Side-chain edits in a minibinder against ribosomal protein eL22x

The starting design is a helical, 84-residue minibinder that rests its first and third helices against the target, eukaryotic large ribosomal subunit protein eL22x.

Target: MARVGAKSSGAGAKKKGVSFVIDCSKPVDDTILEIATLEKFLQERIKVRGKAGALGNSVSITRYNGKINVNANSNFSKRYLKYLTKKYLKKYNLRDWLRVIASNKDKNVYEVRYFRIDDEVASYEED

Starting design: SEEERLARARSKYVQSIAKKKLKLARSRVKSGMLTLEEALAAADEAERSYNEEAKGSGEETKAKMKRLFKVFRRRIREQAIASQ

Predicted starting complex, target first:
């Protein structure tokens, strides 16, 4: 691996980066979660070199079909992404029904899923 | 039968989503994310979506949900007054 002087023309040629997916398909299809607000929240809250909102080339966020794709360098952790997603759910008053769960199929995929069918709504039926 | 169980499960799911949308609209008025008008529009949309998804539901279920939408609109208005 000697090529240190061999410049890294890294535009588009990513090497040690990581890729994560937040799959919000179910609540997005139900119009409970608006994917654009999650995308914006992550763009504003992800810190790069201690500075939030300045993603530059270090973190790339895209959305597709109710999913968020986050491509980042090795300084970005899966746990950090889960933390931010949970803060989003709290801010948007969604934490009572939605949880961020690691996918059984892919370690780099989080699912945002309902964890109950209807427990919290029962309290509204009396009126 | 299986078909009846699946239909009942779907109806319960569709009801659950509508209830979540109504609870969310009220909560967002409380937190200041939505104005009264925006929250009532969200309730109208929740009812429209429910009616579209619930075409196969029984009349008793539809009547129950119609009353629920009325109650929640009242609760949203009350929340907005309390929140100023």
């Amino acid at each position: 691996m000697a090529r240190v002087g061999a410049k890294s023309s890294g535009a588009g040629a990513k090497k040690k980066g990581v890729s994560f997916v937040i799959d919000c398909s179910k609540p997005v299809d139900d119009t409970i979660l608006e994917i654009a607000t999650l995308e914006k929240f992550l763009q504003e809250r992800i810190k790069v070199r201690g500075k939030a909102g300045a993603l530059g080339n270090s973190v790339s966020i895209t959305r597709y079909n109710g999913k968020i794709n986050v491509n980042a360098n090795s300084n970005f952790s899966k746990r950090y992404l889960k933390y931010l997603t949970k803060k989003y759910l709290k801010k948007y008053n969604l934490r009572d029904w939605l949880r961020v769960i690691a996918s059984n199929k892919d370690k780099n995929v989080y699912e945002v899923r309902y964890f109950r069918i209807d427990d919290e709504v029962a309290s509204y039926e009396e009126d | 039968s299986e078909e009846e169980r699946l239909a009942r499960a779907r109806s319960k799911y569709v009801q659950s989503i509508a209830k979540k949308k109504l609870k969310l609209a009220r909560s967002r008025v409380k937190s200041g994310m939505l104005t009264l008008e925006e929250a009532l529009a969200a309730a109208d949309e929740a009812e429209r979506s429910y009616n579209e998804e619930a075409k196969g539901s029984g009349e008793e279920t539809k009547a129950k949900m119609k009353r629920l939408f009325k109650v929640f609109r009242r609760r949203i208005r009350e929340q907005a007054i309390a929140s100023q």

Along binder helix 1, Tyr13, Ile17 and Lys21 gather around target Asp30, while Lys20, Lys23 and Leu24 meet target Trp97, and Arg28 reaches target Tyr92. Helix 3 lies beside the target's acidic tail, near its Tyr124. All structures and outcomes here come from computation, with nothing measured in the lab. Each trial edits the baseline, the best binder so far.

1. Q: Ile17 lies against target Asp30 and Tyr114. Does I17K help or harm binding? A: It harms predicted binding badly. The variant has no reliable placement, but a charged side chain may be a poor substitute for nonpolar packing here.

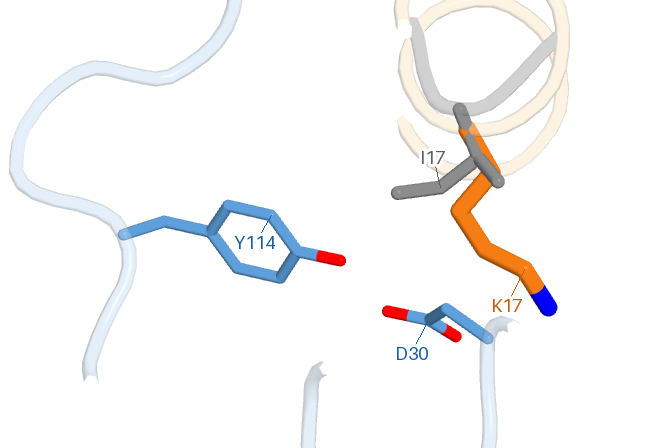
I17K overlaid on the baseline pose, with the old side chain gray, the new one orange, and target Asp30 and Tyr114 blue. In every panel, a dashed line is a polar contact in that particular model; the discussion ignores those that don't recur across predictions.

2. Q: Leu68, in helix 3, only grazes target Tyr124. How does L68V change predicted affinity? A: It rises, and the edit is kept. Val68 makes no lasting target contact, but binder Lys20 and Leu24 now reach target Ile32, while some other contacts lapse. The smaller side chain may let the helices settle differently.

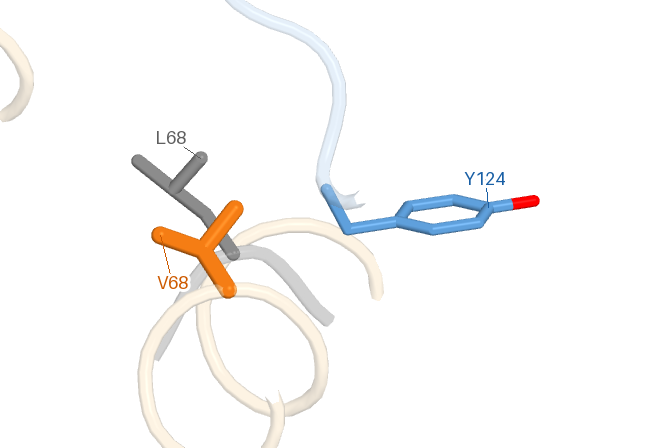
L68V beside target Tyr124.

3. Q: Tyr13 rests on target Lys26 and Asp30 and hydrogen-bonds to the latter. Is Y13S a good or bad idea for binding? A: Bad, as predicted binding drops. Ser13 holds neither partner, probably because it is too short, and new salt bridges from binder Arg74 and Arg75 to target Asp127 do not compensate.

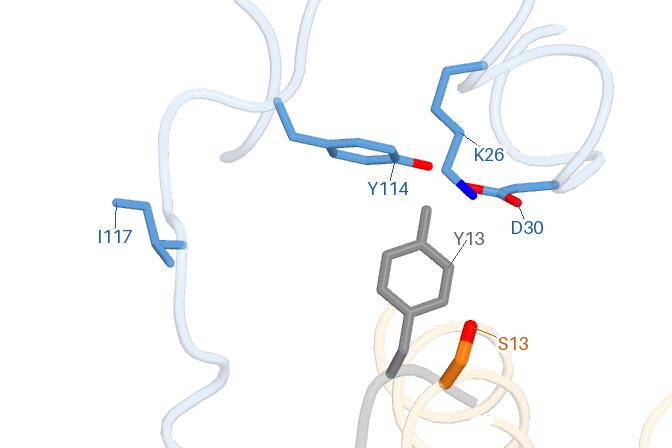
Y13S with target Lys26, Asp30, Tyr114 and Ile117.

4. Q: Arg28 hydrogen-bonds to the backbone of target Tyr92. Does the R28V variant lose affinity? A: Yes, the predicted loss is large, and no dependable complex emerges. Valine's side chain cannot donate that bond, which may explain the result.

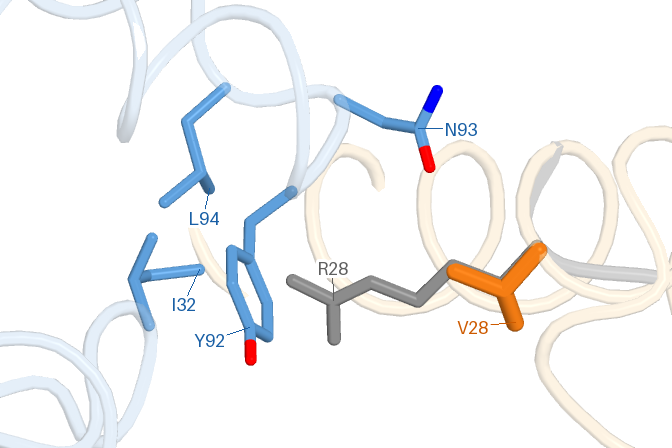
R28V overlaid on the baseline pose near target Ile32, Tyr92, Asn93 and Leu94.

5. Q: R28L puts a larger hydrocarbon than valine in place of the same link to target Tyr92. Does it help or harm? A: It severely harms modelled binding, again leaving the placement uncertain. Extra nonpolar bulk apparently cannot replace arginine's polar tip.

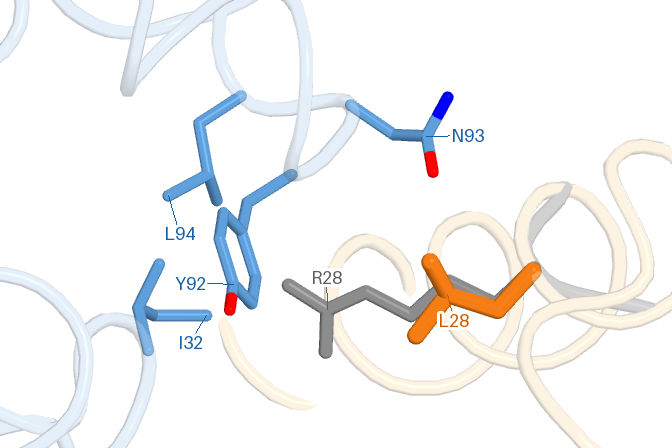
R28L overlaid on the baseline pose near target Tyr92 and Asn93.

6. Q: R28M offers target Tyr92 a flexible, unbranched chain closer to arginine's shape. What happens to predicted affinity? A: It falls steeply, with no convincing docked arrangement. Valine, leucine and methionine all lack arginine's charge and hydrogen-bond donors, suggesting that this chemistry matters.

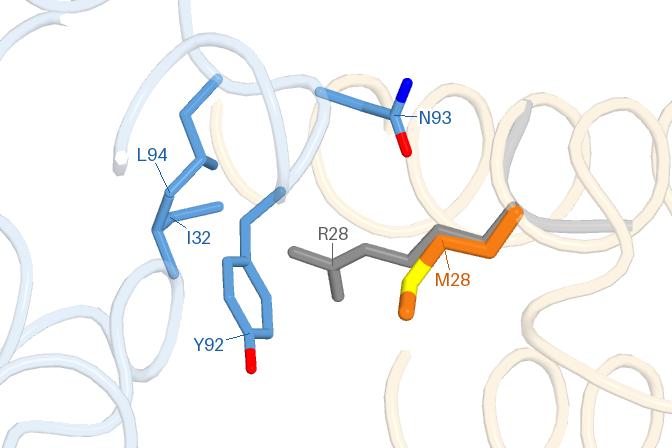
R28M overlaid on the baseline pose near target Tyr92 and Leu94.

7. Q: Lys21 hydrogen-bonds to target Thr31 and the Asp30 backbone and leans on Thr31 and Ile32; binder Lys19 and Val71 have no regular partners. Is combining K19Y, K21Y and V71M a good or bad idea? A: Bad, as predicted binding plunges and the binder cannot be placed reliably. Losing Lys21's bonds is a plausible cause, though the edits are not tested separately.

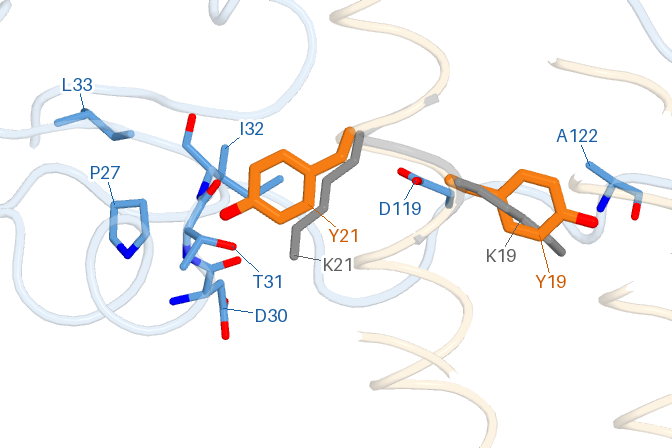
K21Y and K19Y overlaid on the baseline pose, with target residues including Asp30, Thr31, Ile32 and Asp119.

8. Q: Binder Arg26, in helix 1, has no consistent target contact. Does R26Q cost affinity? A: No, predicted affinity is about the same, and the baseline stays. Gln26 is equally unengaged, so the charge here seems dispensable.

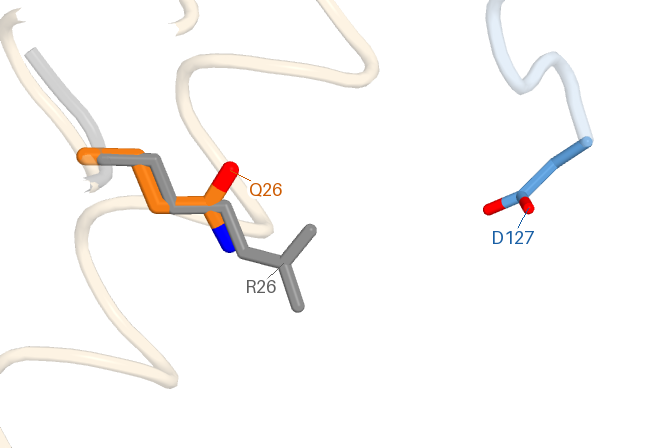
R26Q with target Asp127.

9. Q: Arg75, in helix 3, hydrogen-bonds to the backbone of target Tyr124 and Glu126. Does R75N help or harm? A: It greatly harms predicted binding, and no trustworthy pose remains. Asparagine is probably too short to make those bonds, and it offers the acidic tail no positive charge.

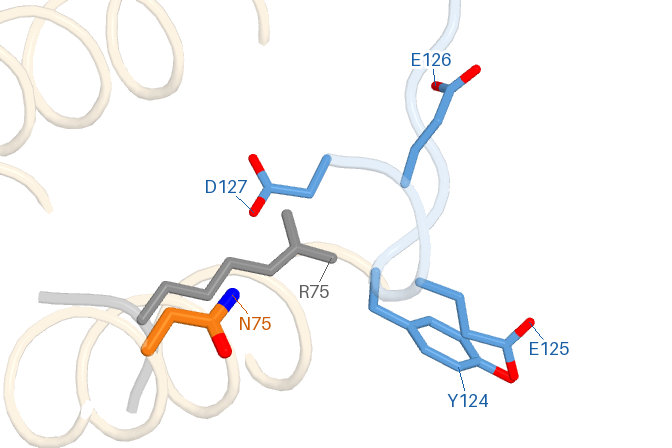
R75N overlaid on the baseline pose beside target Tyr124 through Asp127.

10. Q: Phe72, in helix 3, has no stable target contact in this baseline. How does F72G change predicted affinity? A: It rises, and the edit joins L68V. Gly72 just brushes target Tyr124, and binder Arg74 regains a salt bridge to target Asp127, although helix 1 loses some contacts. Removing the ring may give the tail room.

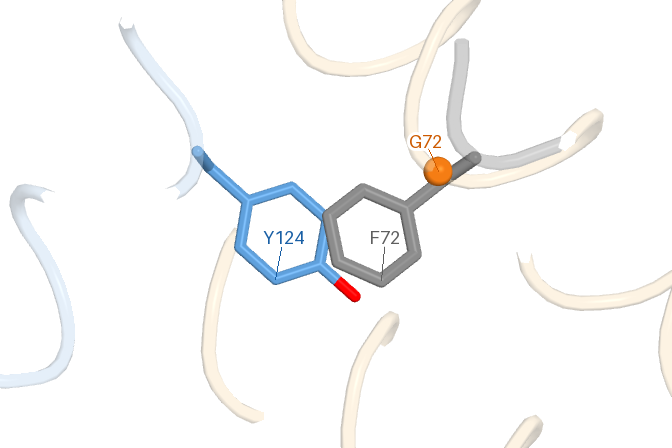
F72G beside target Tyr124.

11. Q: Ile17 now touches target Asp30 and Ile32. Is I17K a good or bad idea on this baseline? A: Bad, since predicted binding drops. Lys17 forms a salt bridge with target Asp30 but lets go of Ile32. The charge pair seems not to repay the lost nonpolar contact.

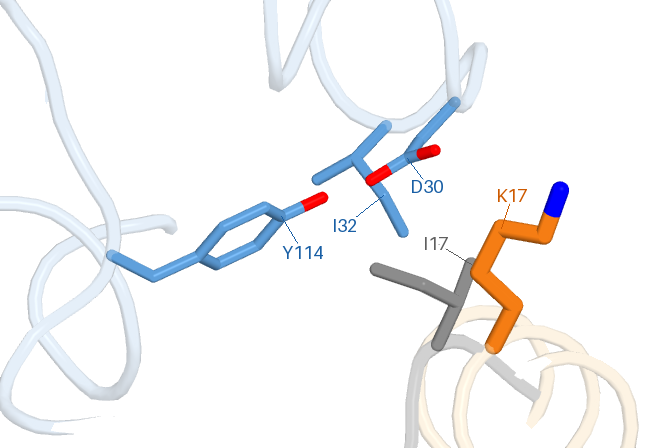
I17K with target Asp30, Ile32 and Tyr114.

12. Q: I17F replaces the same isoleucine, against target Asp30 and Ile32, with an aromatic residue. Is affinity lost? A: Yes, the computed loss is large. Phe17 keeps target Asp30 and reaches Trp97, Tyr114 and Ile117, but leaves Ile32. Binder Tyr13 also loses target Lys26 and Asp30, so the ring may be displacing its neighbour.

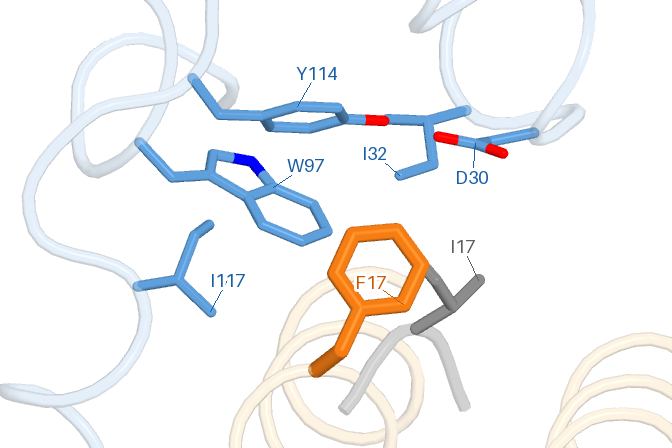
I17F among target Asp30, Ile32, Trp97, Tyr114 and Ile117.

13. Q: Lys19 forms a salt bridge with target Glu125, binder Lys20 lies on target Trp97 and Tyr114, and binder loop residue Gly58 has no regular partner. Do K19A, K20I and G58S together help or harm? A: They help predicted binding, and all are carried forward. Ala19 nestles against target Glu120, Val121 and Tyr124. Ile20 meets target Ile32, Trp97, Tyr114, Ile117 and Glu120, while binder Ser58 stays unengaged. Better filling of a largely nonpolar patch is a likely reason, though no single edit can be credited.

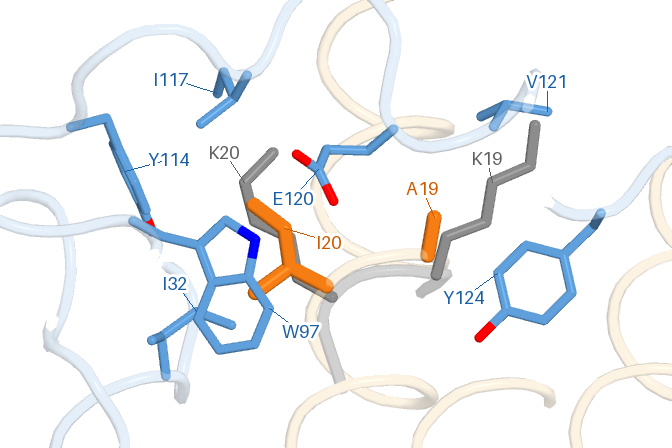
K20I and K19A with target Ile32, Trp97, Tyr114, Ile117, Glu120, Val121 and Tyr124.

14. Q: Ala19 contacts target Glu120, Val121 and Tyr124, binder Leu22 shares that tyrosine, and binder Arg28 holds target Tyr92 and Asn93. How do A19L, L22F and R28V change predicted affinity? A: It falls sharply, and the binder shifts. Leu19 loses target Glu120, binder Phe22 disengages, and binder Val28 only skims target Ile32 and Leu94. Tyr13 also loses target Lys26 and Asp30. R28V was very damaging alone and could suffice, so the other edits are hard to judge.

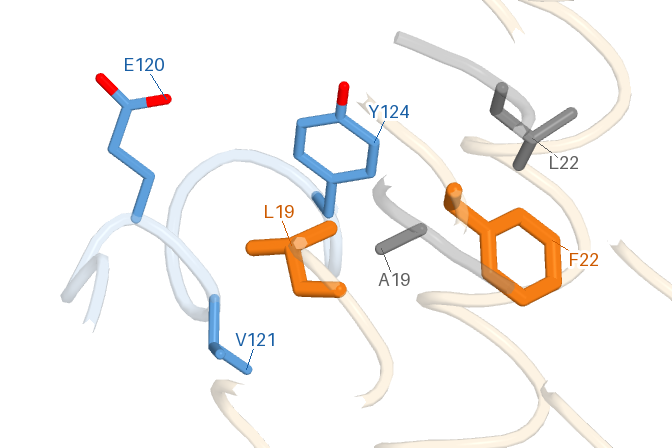
A19L and L22F with target Glu120, Val121 and Tyr124.

15. Q: Gly72 lightly touches target Tyr124. Is G72P a good or bad idea? A: Bad, as expected binding weakens. Pro72 sits more fully against the tyrosine, but binder Lys23 loses packing with target Glu120, and binder Arg67 loses its salt bridge to target Glu126. Proline may distort helix 3.

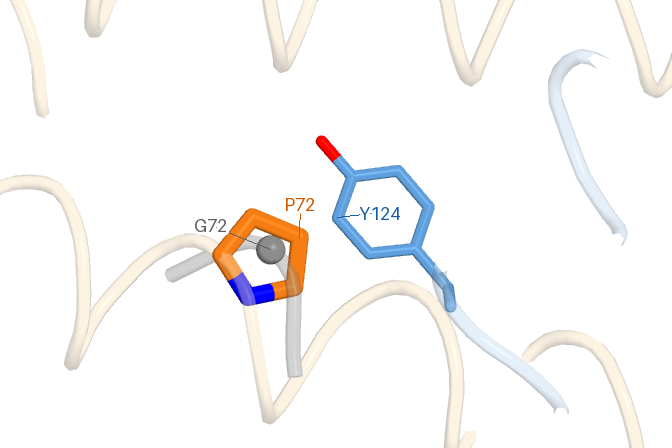
G72P beside target Tyr124.

16. Q: Ile20 sits among target Ile32, Trp97, Tyr114, Ile117 and Glu120. Does the I20M variant lose affinity? A: No, predicted affinity is roughly preserved, and the baseline keeps isoleucine. Met20 retains all those partners except Glu120, suggesting that another nonpolar chain of similar size can serve.

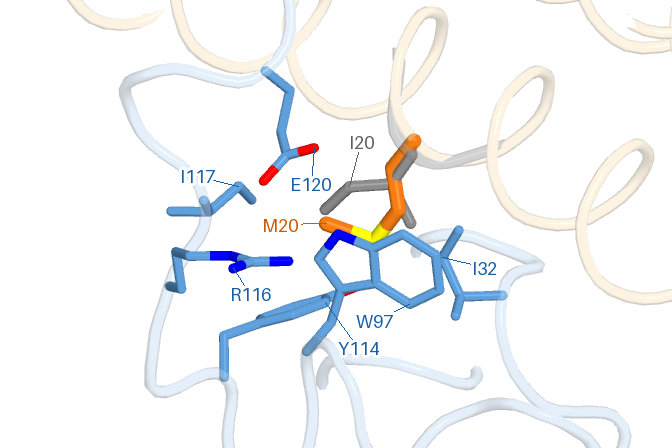
I20M among target Ile32, Trp97, Tyr114, Ile117 and Glu120.

17. Q: Ile20 fills that same patch, binder loop residue Met33 rests on target Tyr92, and Met65 in helix 3 grazes target Val121. Do I20Y, M33T and M65L help or harm? A: They harm predicted binding heavily. Tyr20 hydrogen-bonds to the backbone of target Arg116 and Ile117 but loses Ile32. Thr33 gives up target Tyr92, binder Leu65 has no lasting contact, and binder Leu24 leaves target Trp97. Crowding by tyrosine or the loss of methionine packing could be responsible.

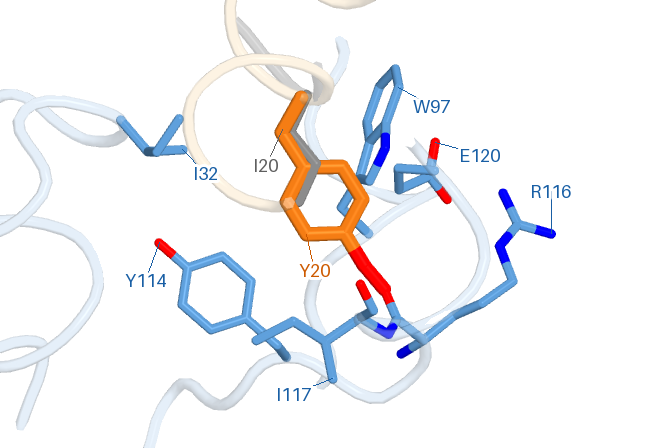
I20Y among target Ile32, Trp97, Tyr114, Arg116, Ile117 and Glu120.

18. Q: Val71, in helix 3, leans on target Tyr124. What does V71K do to predicted affinity? A: It holds about steady, so the baseline stays. Lys71 keeps that contact and hydrogen-bonds to the backbone of target Tyr124 and Glu126, while binder Arg67 loses its salt bridge to that glutamate. The changes may cancel.

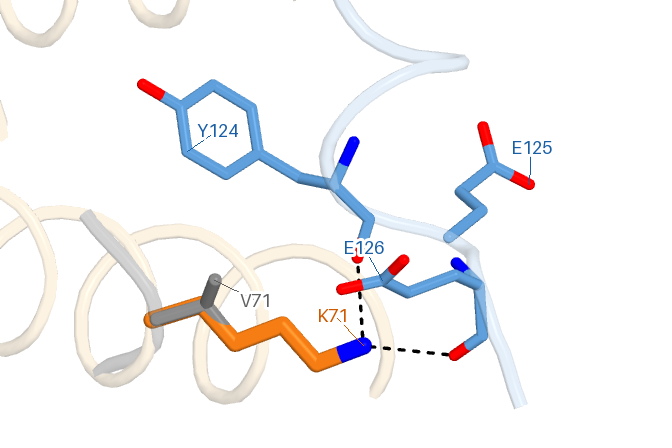
V71K with target Tyr124, Glu125 and Glu126.

The best design overall comes from trial 13. It carries K19A, K20I, G58S, L68V and F72G, has a confidently modelled interface, and is predicted to bind far better than the start.

Final design: SEEERLARARSKYVQSIAAIKLKLARSRVKSGMLTLEEALAAADEAERSYNEEAKGSSEETKAKMKRVFKVGRRRIREQAIASQ

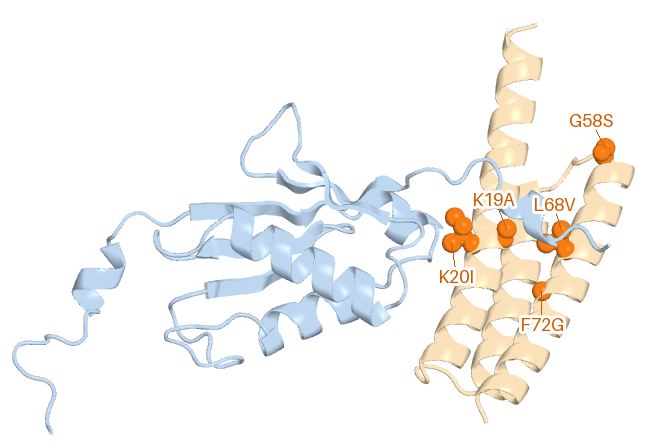
The final complex, with the target pale blue, the binder pale orange, and side chains that differ from the start as orange spheres.

Against this target, the predictions favor a helix 1 with a nonpolar centre and polar anchors. The centre uses Ile17 and isoleucine or methionine at position 20, with Ala19 and Leu24 nearby, to cover the area around target Ile32, Trp97 and Tyr114. The anchors are binder Tyr13 at target Asp30, binder Arg28 at the target's Tyr92 backbone and, less certainly, binder Lys21 at target Thr31.

On helix 3, they favor small residues, Val68 and Gly72, beside the target's tail, with the long, positive Arg75 reaching its backbone. They disfavor lysine or phenylalanine at binder position 17, nonpolar replacements at 28, short side chains at 13 and 75, and proline at 72. Tyrosine at 20 or 21 is suspect, though each appears only alongside other edits.